Case study: a three-helix minibinder against a Streptomyces anti-sigma factor antagonist

The target is an anti-sigma factor antagonist from Streptomyces, possibly one domain of a longer protein. Proteins of this family bind anti-sigma factors and so help to free the sigma factors that those proteins hold back.

Target sequence: MAAEDAPVPEAAAGPEHGGPYVVRVSGDMDLDHAAELRATLAEALAQAPEGAEIIVDLRNSSFCDSSGLNTLLDARRQALQAGHVLRLAAPSHQLLRLLELTGSSGSFPLDAAVPG

The site lies where several loops and helices of the target meet. One edge is acidic, with Asp28 and Asp30 in a loop and Asp32 in a helix beside Leu31. In the middle, the loop residues Phe63, Cys64 and Asp65 lead into a helix carrying Ser66, Ser67 and Asn70. The far side is a helix with Gln94, Arg97, Leu98, Leu101 and Thr102, and is greasier. A binder therefore meets negative charge, small hydroxyl groups and exposed hydrophobic surface close together.

The binder is a 73-residue minibinder made of three helices.

Starting binder sequence: SVRKELEKIMKKVFKKFEKVEDPEFQRLVRKIRKSLIRLIENLDEGADEEVIFKMFNFYFEMLYEHYREIQRQ

Structure prediction before any mutation:
Amino acid sequence: MAAEDAPVPEAAAGPEHGGPYVVRVSGDMDLDHAAELRATLAEALAQAPEGAEIIVDLRNSSFCDSSGLNTLLDARRQALQAGHVLRLAAPSHQLLRLLELTGSSGSFPLDAAVPG
Amino acid sequence: SVRKELEKIMKKVFKKFEKVEDPEFQRLVRKIRKSLIRLIENLDEGADEEVIFKMFNFYFEMLYEHYREIQRQ
């Protein structure tokens, strides 16, 4: 496989065959940033190796509103359609509470930190 | 109207916090204000009023929790 895009440190460091494809999100997941977030997640879906789990690293994202949550849920649906499991790593306490409030607690596998 | 009531509550809550001299808190206030404005727009688009009220309460509680943390310092 020839990777023609600019190197993504997380992707280059990931396992070769089915280890996680890591996407780092920095900043708010809200209406103002929803288009950028959607594009970032779509890029990850396009770049992830077949069968890879996609991990959204949220250590640097401390705010999420309903627009951000909807973007994550849309990405989850698209990932499933493409044969990927989309996981959230290091979700903020605020996001965890938002997931509970909206009945979405079971929508994502969660990790305390990016595995490995 | 529900919209008008929510806007009135927003003005009251944000007036309480406008003079808090903590930059991180003011950043949170601004982010939450934007999120609540969007929720009111969702109400105009037919969103469930009960869900909108729950989301308002969620964000107001977040503001009050952070405010209480500042007061402990």

The binding labels here rest on interface scores taken from predicted structures, so poses and outcomes alike are computed, not measured. Each variant is compared with the incumbent, the best design so far. The starting design is the first incumbent, and its predicted placement on the target is too uncertain for its contacts to be read.

The first variant carries Ser35His, in helix 2 of the binder. What Ser35 touches cannot be read from the uncertain starting pose. The mutation replaces a small hydroxyl side chain with a much larger ring. The variant ranks worse, and the incumbent stays. The new pose is uncertain too, so no contact explains the result; the added bulk may be hard to fit.

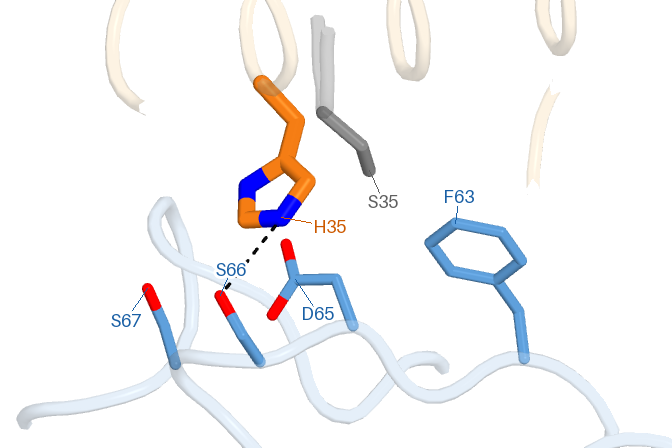
Close-up of Ser35His, with the old side chain gray, the new one orange and the target's Phe63, Asp65, Ser66 and Ser67 blue. Each close-up shows one of several predicted models, with close polar atoms joined by dashes; the text counts only contacts that most of the models share.

Next comes Ile32Asp, also in helix 2, which trades a greasy side chain for a negatively charged one. The contacts of Ile32 are likewise unreadable at this stage. Predicted affinity is lower, and the incumbent is kept. The variant has no dependable pose either, but a likely reason is charge: an acid has little to gain beside a site rich in aspartates.

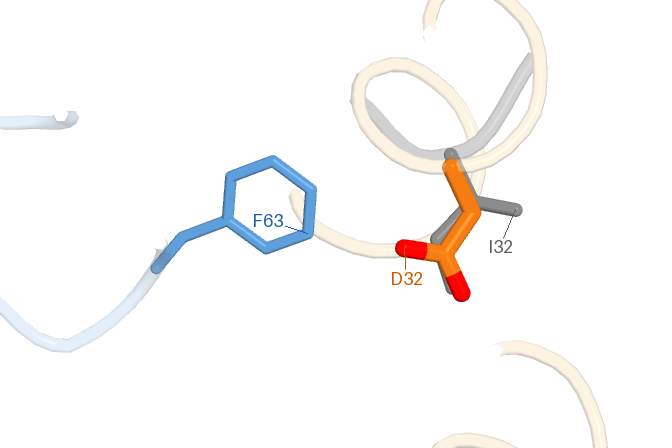
Close-up of Ile32Asp, with the target's Phe63 drawn.

The third variant turns to helix 3 with Tyr59Gln. The aromatic ring of Tyr59 gives way to a flexible amide, and the model does not yet show reliably what the ring meets. This variant ranks worse than the incumbent, which stays unchanged. Its contacts remain unresolved; the loss of the aromatic ring is the probable cause.

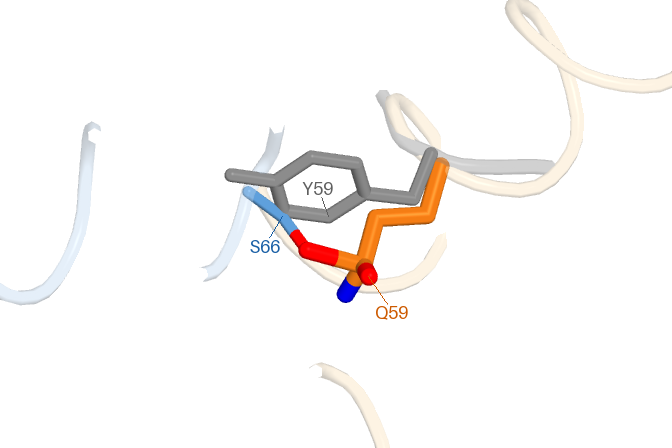
Close-up of Tyr59Gln, the old binder laid onto the new pose, with the target's Ser66 drawn.

One position earlier in helix 3, Phe58Tyr keeps the ring and adds a hydroxyl. The partners of Phe58 are still undefined. The change is small, yet the variant ranks worse and is not carried forward. No trustworthy contacts emerge, though the added polar group may be unwelcome if this ring sits against hydrophobic surface.

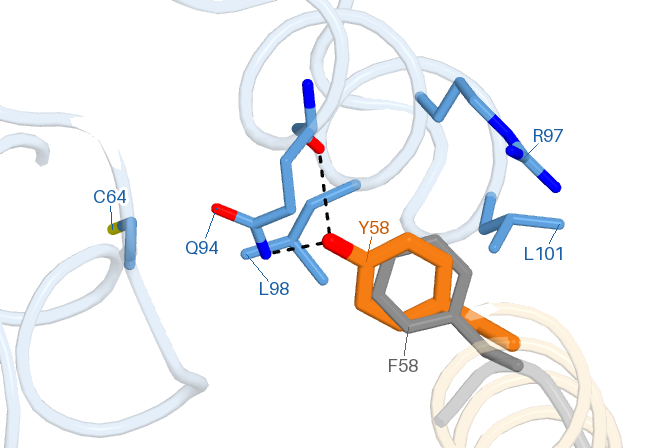
Close-up of Phe58Tyr, with the target's Cys64, Gln94, Arg97, Leu98 and Leu101 drawn.

Phe58Leu tests the same residue differently, keeping it hydrophobic but removing the ring. The starting contacts are as unclear as before. Predicted affinity is again lower, and the incumbent stands. The pose stays unsettled, but taken with the tyrosine variant, the result suggests that the position favors a side chain both aromatic and free of polar groups.

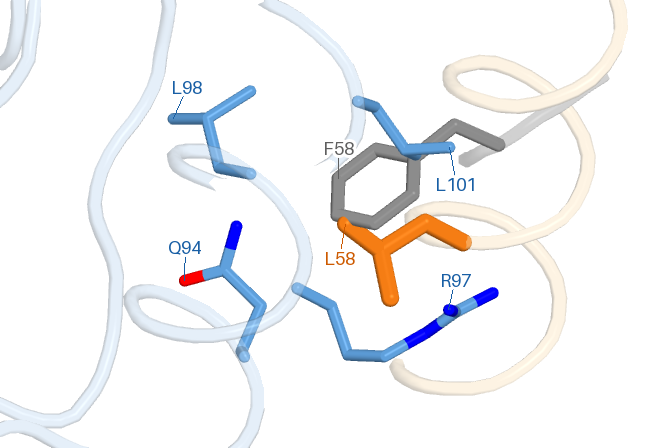
Close-up of Phe58Leu, with the target's Gln94, Arg97, Leu98 and Leu101 drawn.

Ser35Arg returns to helix 2 and places a long, positively charged side chain where the small serine was. With acidic residues in the site, a new positive charge might look attractive; what Ser35 itself contacts is still unknown. The variant ranks worse, leaving the incumbent in place. The prediction gives no usable contacts, but size could again be the difficulty, as with histidine.

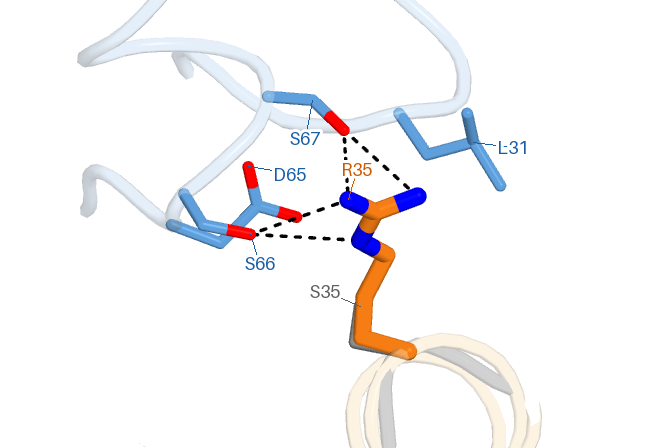
Close-up of Ser35Arg, the old binder laid onto the new pose, with the target's Leu31, Asp65, Ser66 and Ser67 drawn.

Tyr59Thr then shortens the helix 3 tyrosine to a small side chain that keeps a hydroxyl but has no ring. The contacts of Tyr59 have yet to be resolved. The incumbent survives, since this variant ranks worse. Its own pose is unclear, but glutamine and threonine share one feature, the missing aromatic ring, and that is the simplest explanation for both.

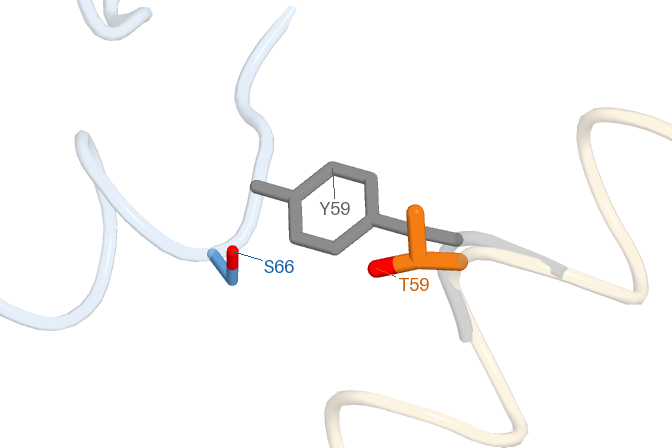
Close-up of Tyr59Thr, the old binder laid onto the new pose, with the target's Ser66 drawn.

Asn57Lys exchanges a neutral polar residue of helix 3 for a positively charged one. As elsewhere in the starting design, the surroundings of Asn57 cannot be described with confidence. This variant ranks better and becomes the new incumbent, so Lys57 is carried forward. The predicted pose is now clear enough to read, yet Lys57 has no lasting contact with the target. The contacts do not explain the gain.

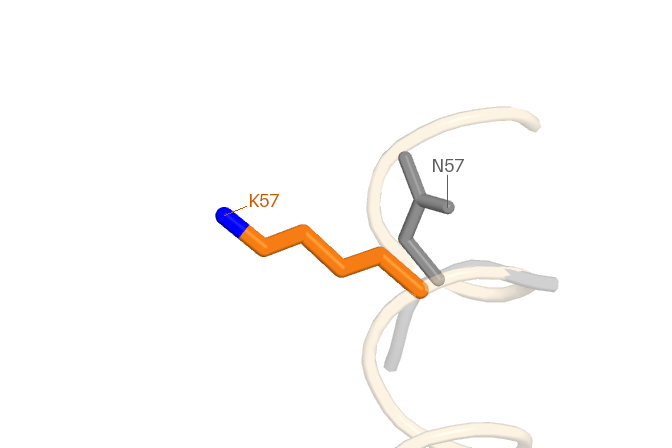
Close-up of Asn57Lys, with no target residue close enough to be drawn.

With readable contacts, the next mutation can be judged against a known starting point. Lys54, in helix 3, lies against the target's Leu101, and Lys54Phe puts a large hydrophobic ring in its place. The variant ranks far worse, and the incumbent remains. The confident pose is lost, so the cause cannot be traced to a contact; a greasy partner for Leu101 is evidently not enough by itself.

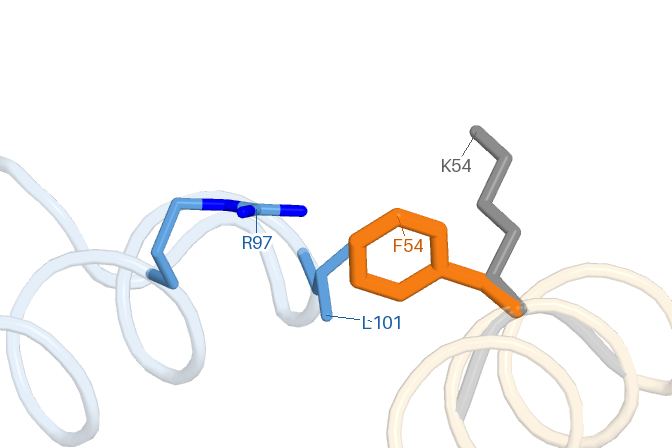
Close-up of Lys54Phe, the variant laid onto the earlier design's pose, with the target's Arg97 and Leu101 drawn.

Ser35 is now seen to hydrogen-bond with the target's Asp65 and to rest against it. Ser35Val keeps the side chain fairly small but removes its hydroxyl. The variant ranks worse, so Ser35 is retained. The new pose is unreliable, but valine's side chain cannot hydrogen-bond to Asp65. With the histidine and arginine results, this points to a need for a side chain both small and polar.

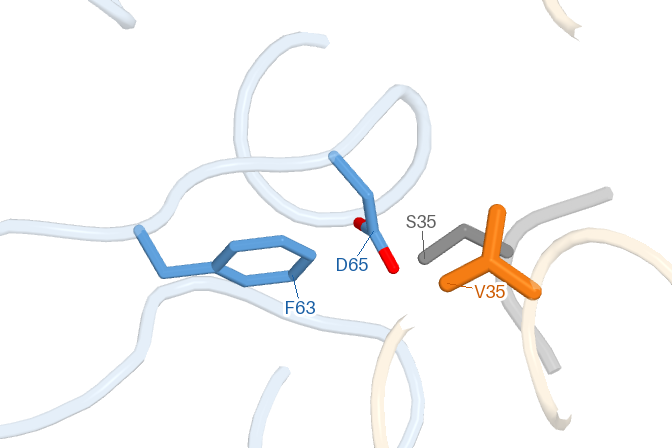
Close-up of Ser35Val, with the target's Phe63 and Asp65 drawn.

Further along helix 2, Arg38 makes only slight contact with Ser66 and Ser67 of the target. Arg38Asn replaces it with a shorter, uncharged polar residue. The variant ranks better and takes over as incumbent, now carrying Asn38 as well as Lys57. Asn38 hydrogen-bonds to Ser67 and nestles against Leu31. A compact amide probably suits this small, neutral patch better than a long charged chain.

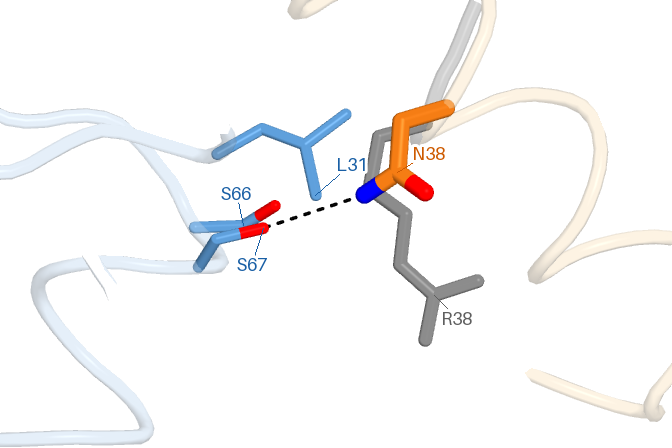
Close-up of Arg38Asn, with the target's Leu31, Ser66 and Ser67 drawn.

Met55Ser alters helix 3, where Met55 covers the target's Ser66 and Leu101. The long hydrophobic side chain becomes a short polar one. Predicted affinity falls, and the incumbent keeps its methionine. No firm pose remains from which to read Ser55, but serine is probably too short and too polar to replace methionine's hydrophobic contact.

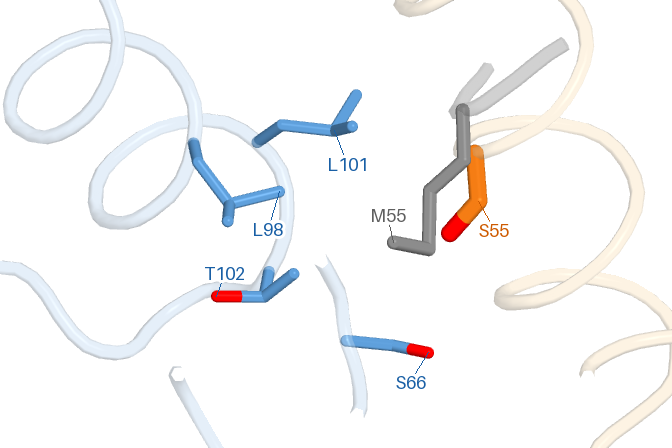
Close-up of Met55Ser, with the target's Ser66, Leu98, Leu101 and Thr102 drawn.

Lys31, in helix 2, forms a salt bridge with the target's Asp28 and packs against both Asp28 and Phe63. Lys31Arg retains the positive charge on a bulkier head group. This variant ranks worse, and Lys31 stays. Arg31 keeps the salt bridge and its contact with Phe63, but no longer packs against Asp28. That lost packing may contribute, though the contacts are otherwise so alike that they explain the result only in part.

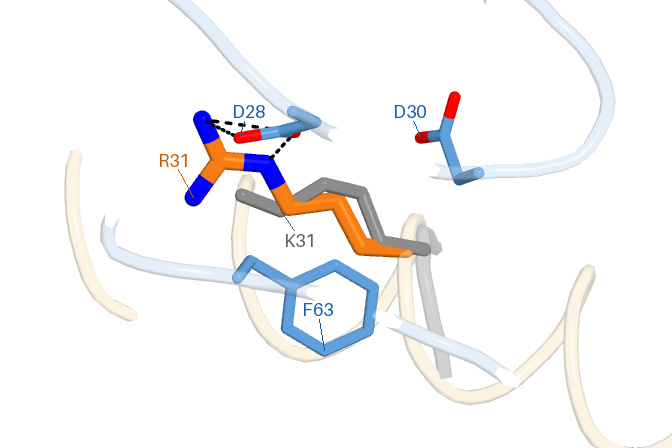
Close-up of Lys31Arg, with the target's Asp28, Asp30 and Phe63 drawn.

Tyr59 can now be described: its ring packs on the target's Phe63 and Asp65, while its side chain hydrogen-bonds to the backbone of Cys64. Tyr59Phe preserves the ring and gives up the hydroxyl, and with it that hydrogen bond. The variant ranks better and becomes the incumbent, adding Phe59 to Asn38 and Lys57. Phe59 still packs on Phe63 and Asp65. The ring seems to matter more than the hydroxyl, which also fits the poorer showing of glutamine and threonine.

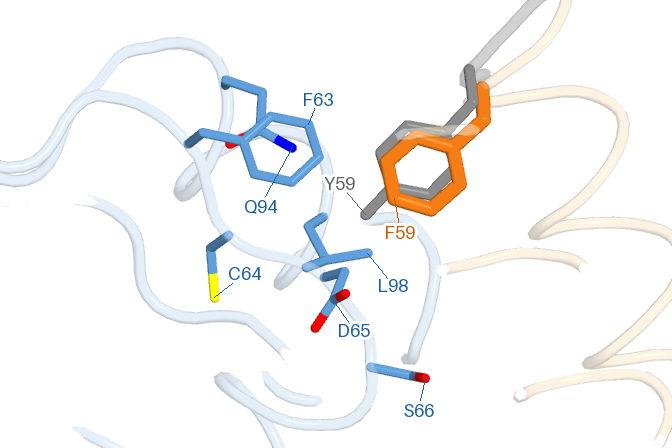
Close-up of Tyr59Phe, with the target's Phe63, Cys64, Asp65, Ser66, Gln94 and Leu98 drawn.

Asn42, in helix 2, has no lasting contact with the target. Asn42Glu makes the side chain slightly longer and negatively charged. The variant ranks better, and the new incumbent holds Asn38, Glu42, Lys57 and Phe59. Glu42 gains a hydrogen bond to the target's Ser66. Elsewhere, Leu28 loses its packing on Phe63, Lys54 on Leu101 and Met55 on Leu98. The new hydrogen bond is a plausible source of the gain, but the lost contacts make the account incomplete.

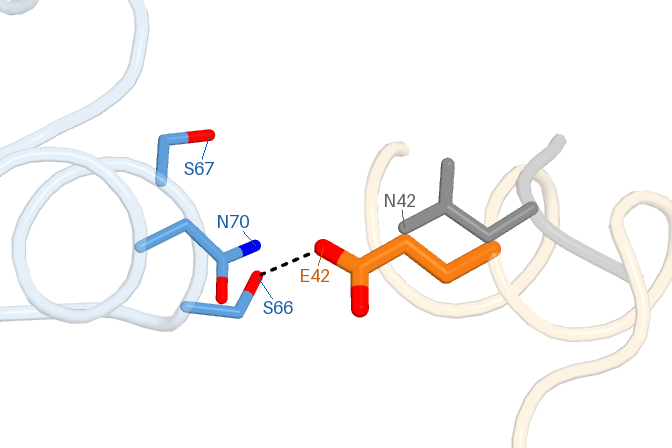
Close-up of Asn42Glu, with the target's Ser66, Ser67 and Asn70 drawn.

Ile9Leu is a conservative mutation in helix 1, swapping one hydrophobic side chain for another of the same size. Ile9 has no steady contact with the target. The variant ranks about the same, and the incumbent is kept. Leu9 also stays clear of the target, which fits the lack of effect.

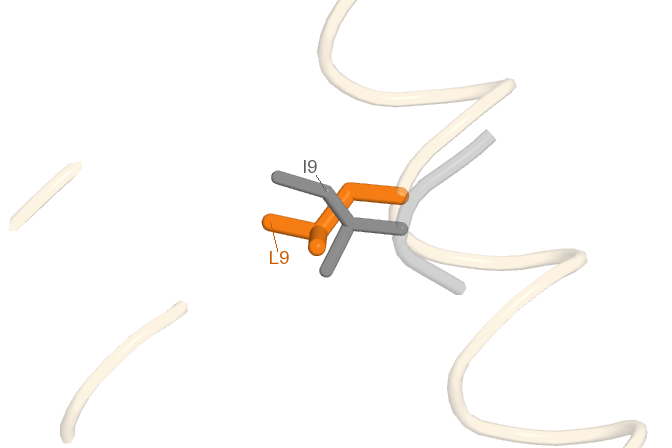
Close-up of Ile9Leu, with no target residue close enough to be drawn.

Lys34, in helix 2, packs against the target's Asp32 and forms a salt bridge with it. Lys34Asp reverses the charge. The variant ranks far worse, and Lys34 is retained. Asp34 now sits close to Asp32 with the same negative charge, so an attraction has probably become a repulsion.

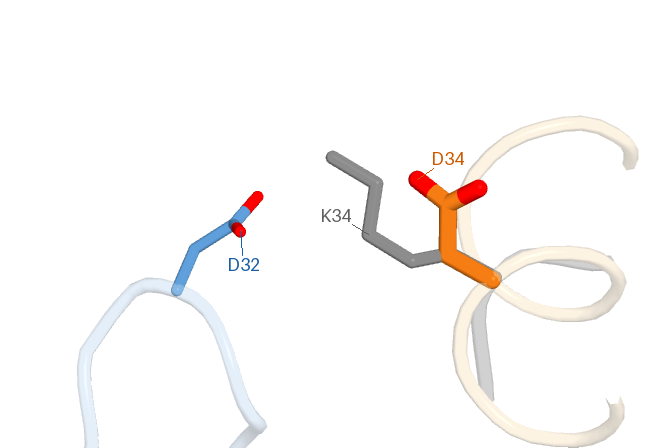
Close-up of Lys34Asp, with the target's Asp32 drawn.

Leu28Phe enlarges a hydrophobic residue of helix 2 that, in the current incumbent, has no lasting hold on the target. Its rank is level with the incumbent, which does not change. Phe28 makes no steady contact either. Around it, Asn38 gains a hydrogen bond to Ser66, while Val51 and Met55 gain packing on Thr102 and Leu98; Lys31 loses its packing on Asp28. These shifts bring no clear net benefit.

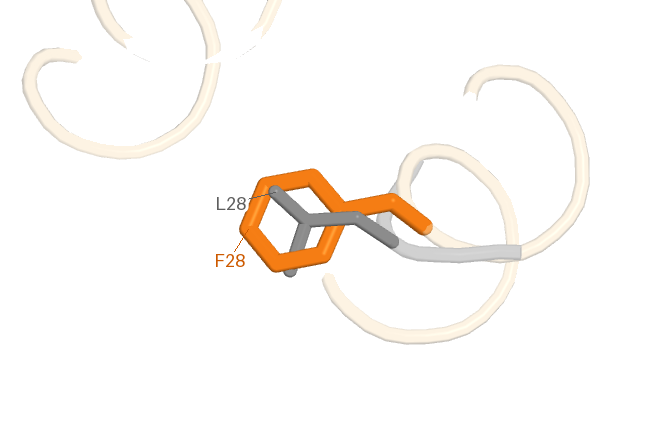
Close-up of Leu28Phe, with no target residue close enough to be drawn.

The last variant, Ile70Leu, makes another like-for-like hydrophobic swap, this time late in helix 3. Ile70 does not touch the target steadily. The outcome is essentially unchanged, and the incumbent remains. Leu70 is equally remote from the target, so a neutral result is unsurprising.

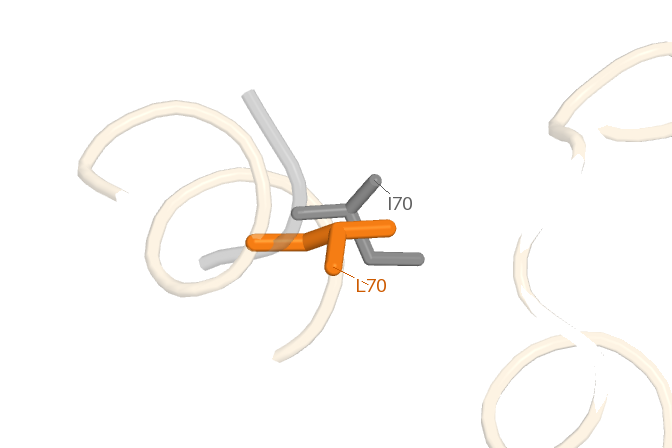
Close-up of Ile70Leu, with no target residue close enough to be drawn.

The overall best design is therefore the starting binder with Arg38Asn/Asn42Glu/Asn57Lys/Tyr59Phe. It ranks far better than the start, and its predicted interface is confident.

Final binder sequence: SVRKELEKIMKKVFKKFEKVEDPEFQRLVRKIRKSLINLIEELDEGADEEVIFKMFKFFFEMLYEHYREIQRQ

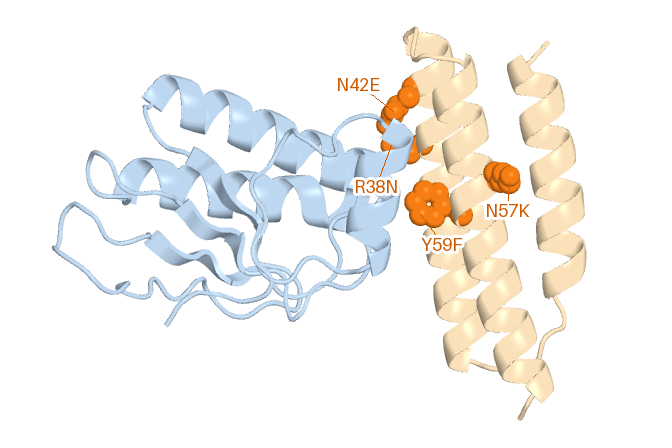
The whole final complex, target pale blue and binder pale orange, with the side chains that differ from the start shown as orange spheres.

For this target, the predictions favor a binder whose helix 2 answers the acidic and hydroxyl-bearing surface while helix 3 covers the greasy part. At the acidic edge, positions 31 and 34 favor lysine, which pairs with Asp28 and Asp32. Negative charge at 34 is strongly disfavored, and arginine at 31 is no equal substitute, even though it keeps the salt bridge. Position 35 favors a small polar residue: serine bonds to Asp65, while histidine, arginine and valine all rank worse. Positions 38 and 42 favor side chains that can hydrogen-bond to the serines, with asparagine reaching Ser67 and glutamate reaching Ser66.

Position 32 calls for a hydrophobic residue, since isoleucine packs on Phe63 and aspartate ranks worse. In helix 3, position 59 favors an aromatic ring against Phe63 and Asp65, with phenylalanine ahead of tyrosine. Position 58 favors phenylalanine, which packs on Gln94, Arg97, Leu98 and Leu101; neither a hydroxyl nor the loss of the ring is tolerated well. Position 55 favors methionine over serine, and Met62, never varied, adds packing on Phe63 and Gln94.

Some lessons stay open. Lysine at 57 helps without touching the target, and phenylalanine at 54 is strongly disfavored for reasons the contacts do not show. The conservative swaps tried at 9, 28 and 70 change little. The predictions thus favor matching charge, size and polarity at the contact positions, and avoiding acids beside the aspartates, bulk at position 35 and the loss of aromatic rings at 58 and 59.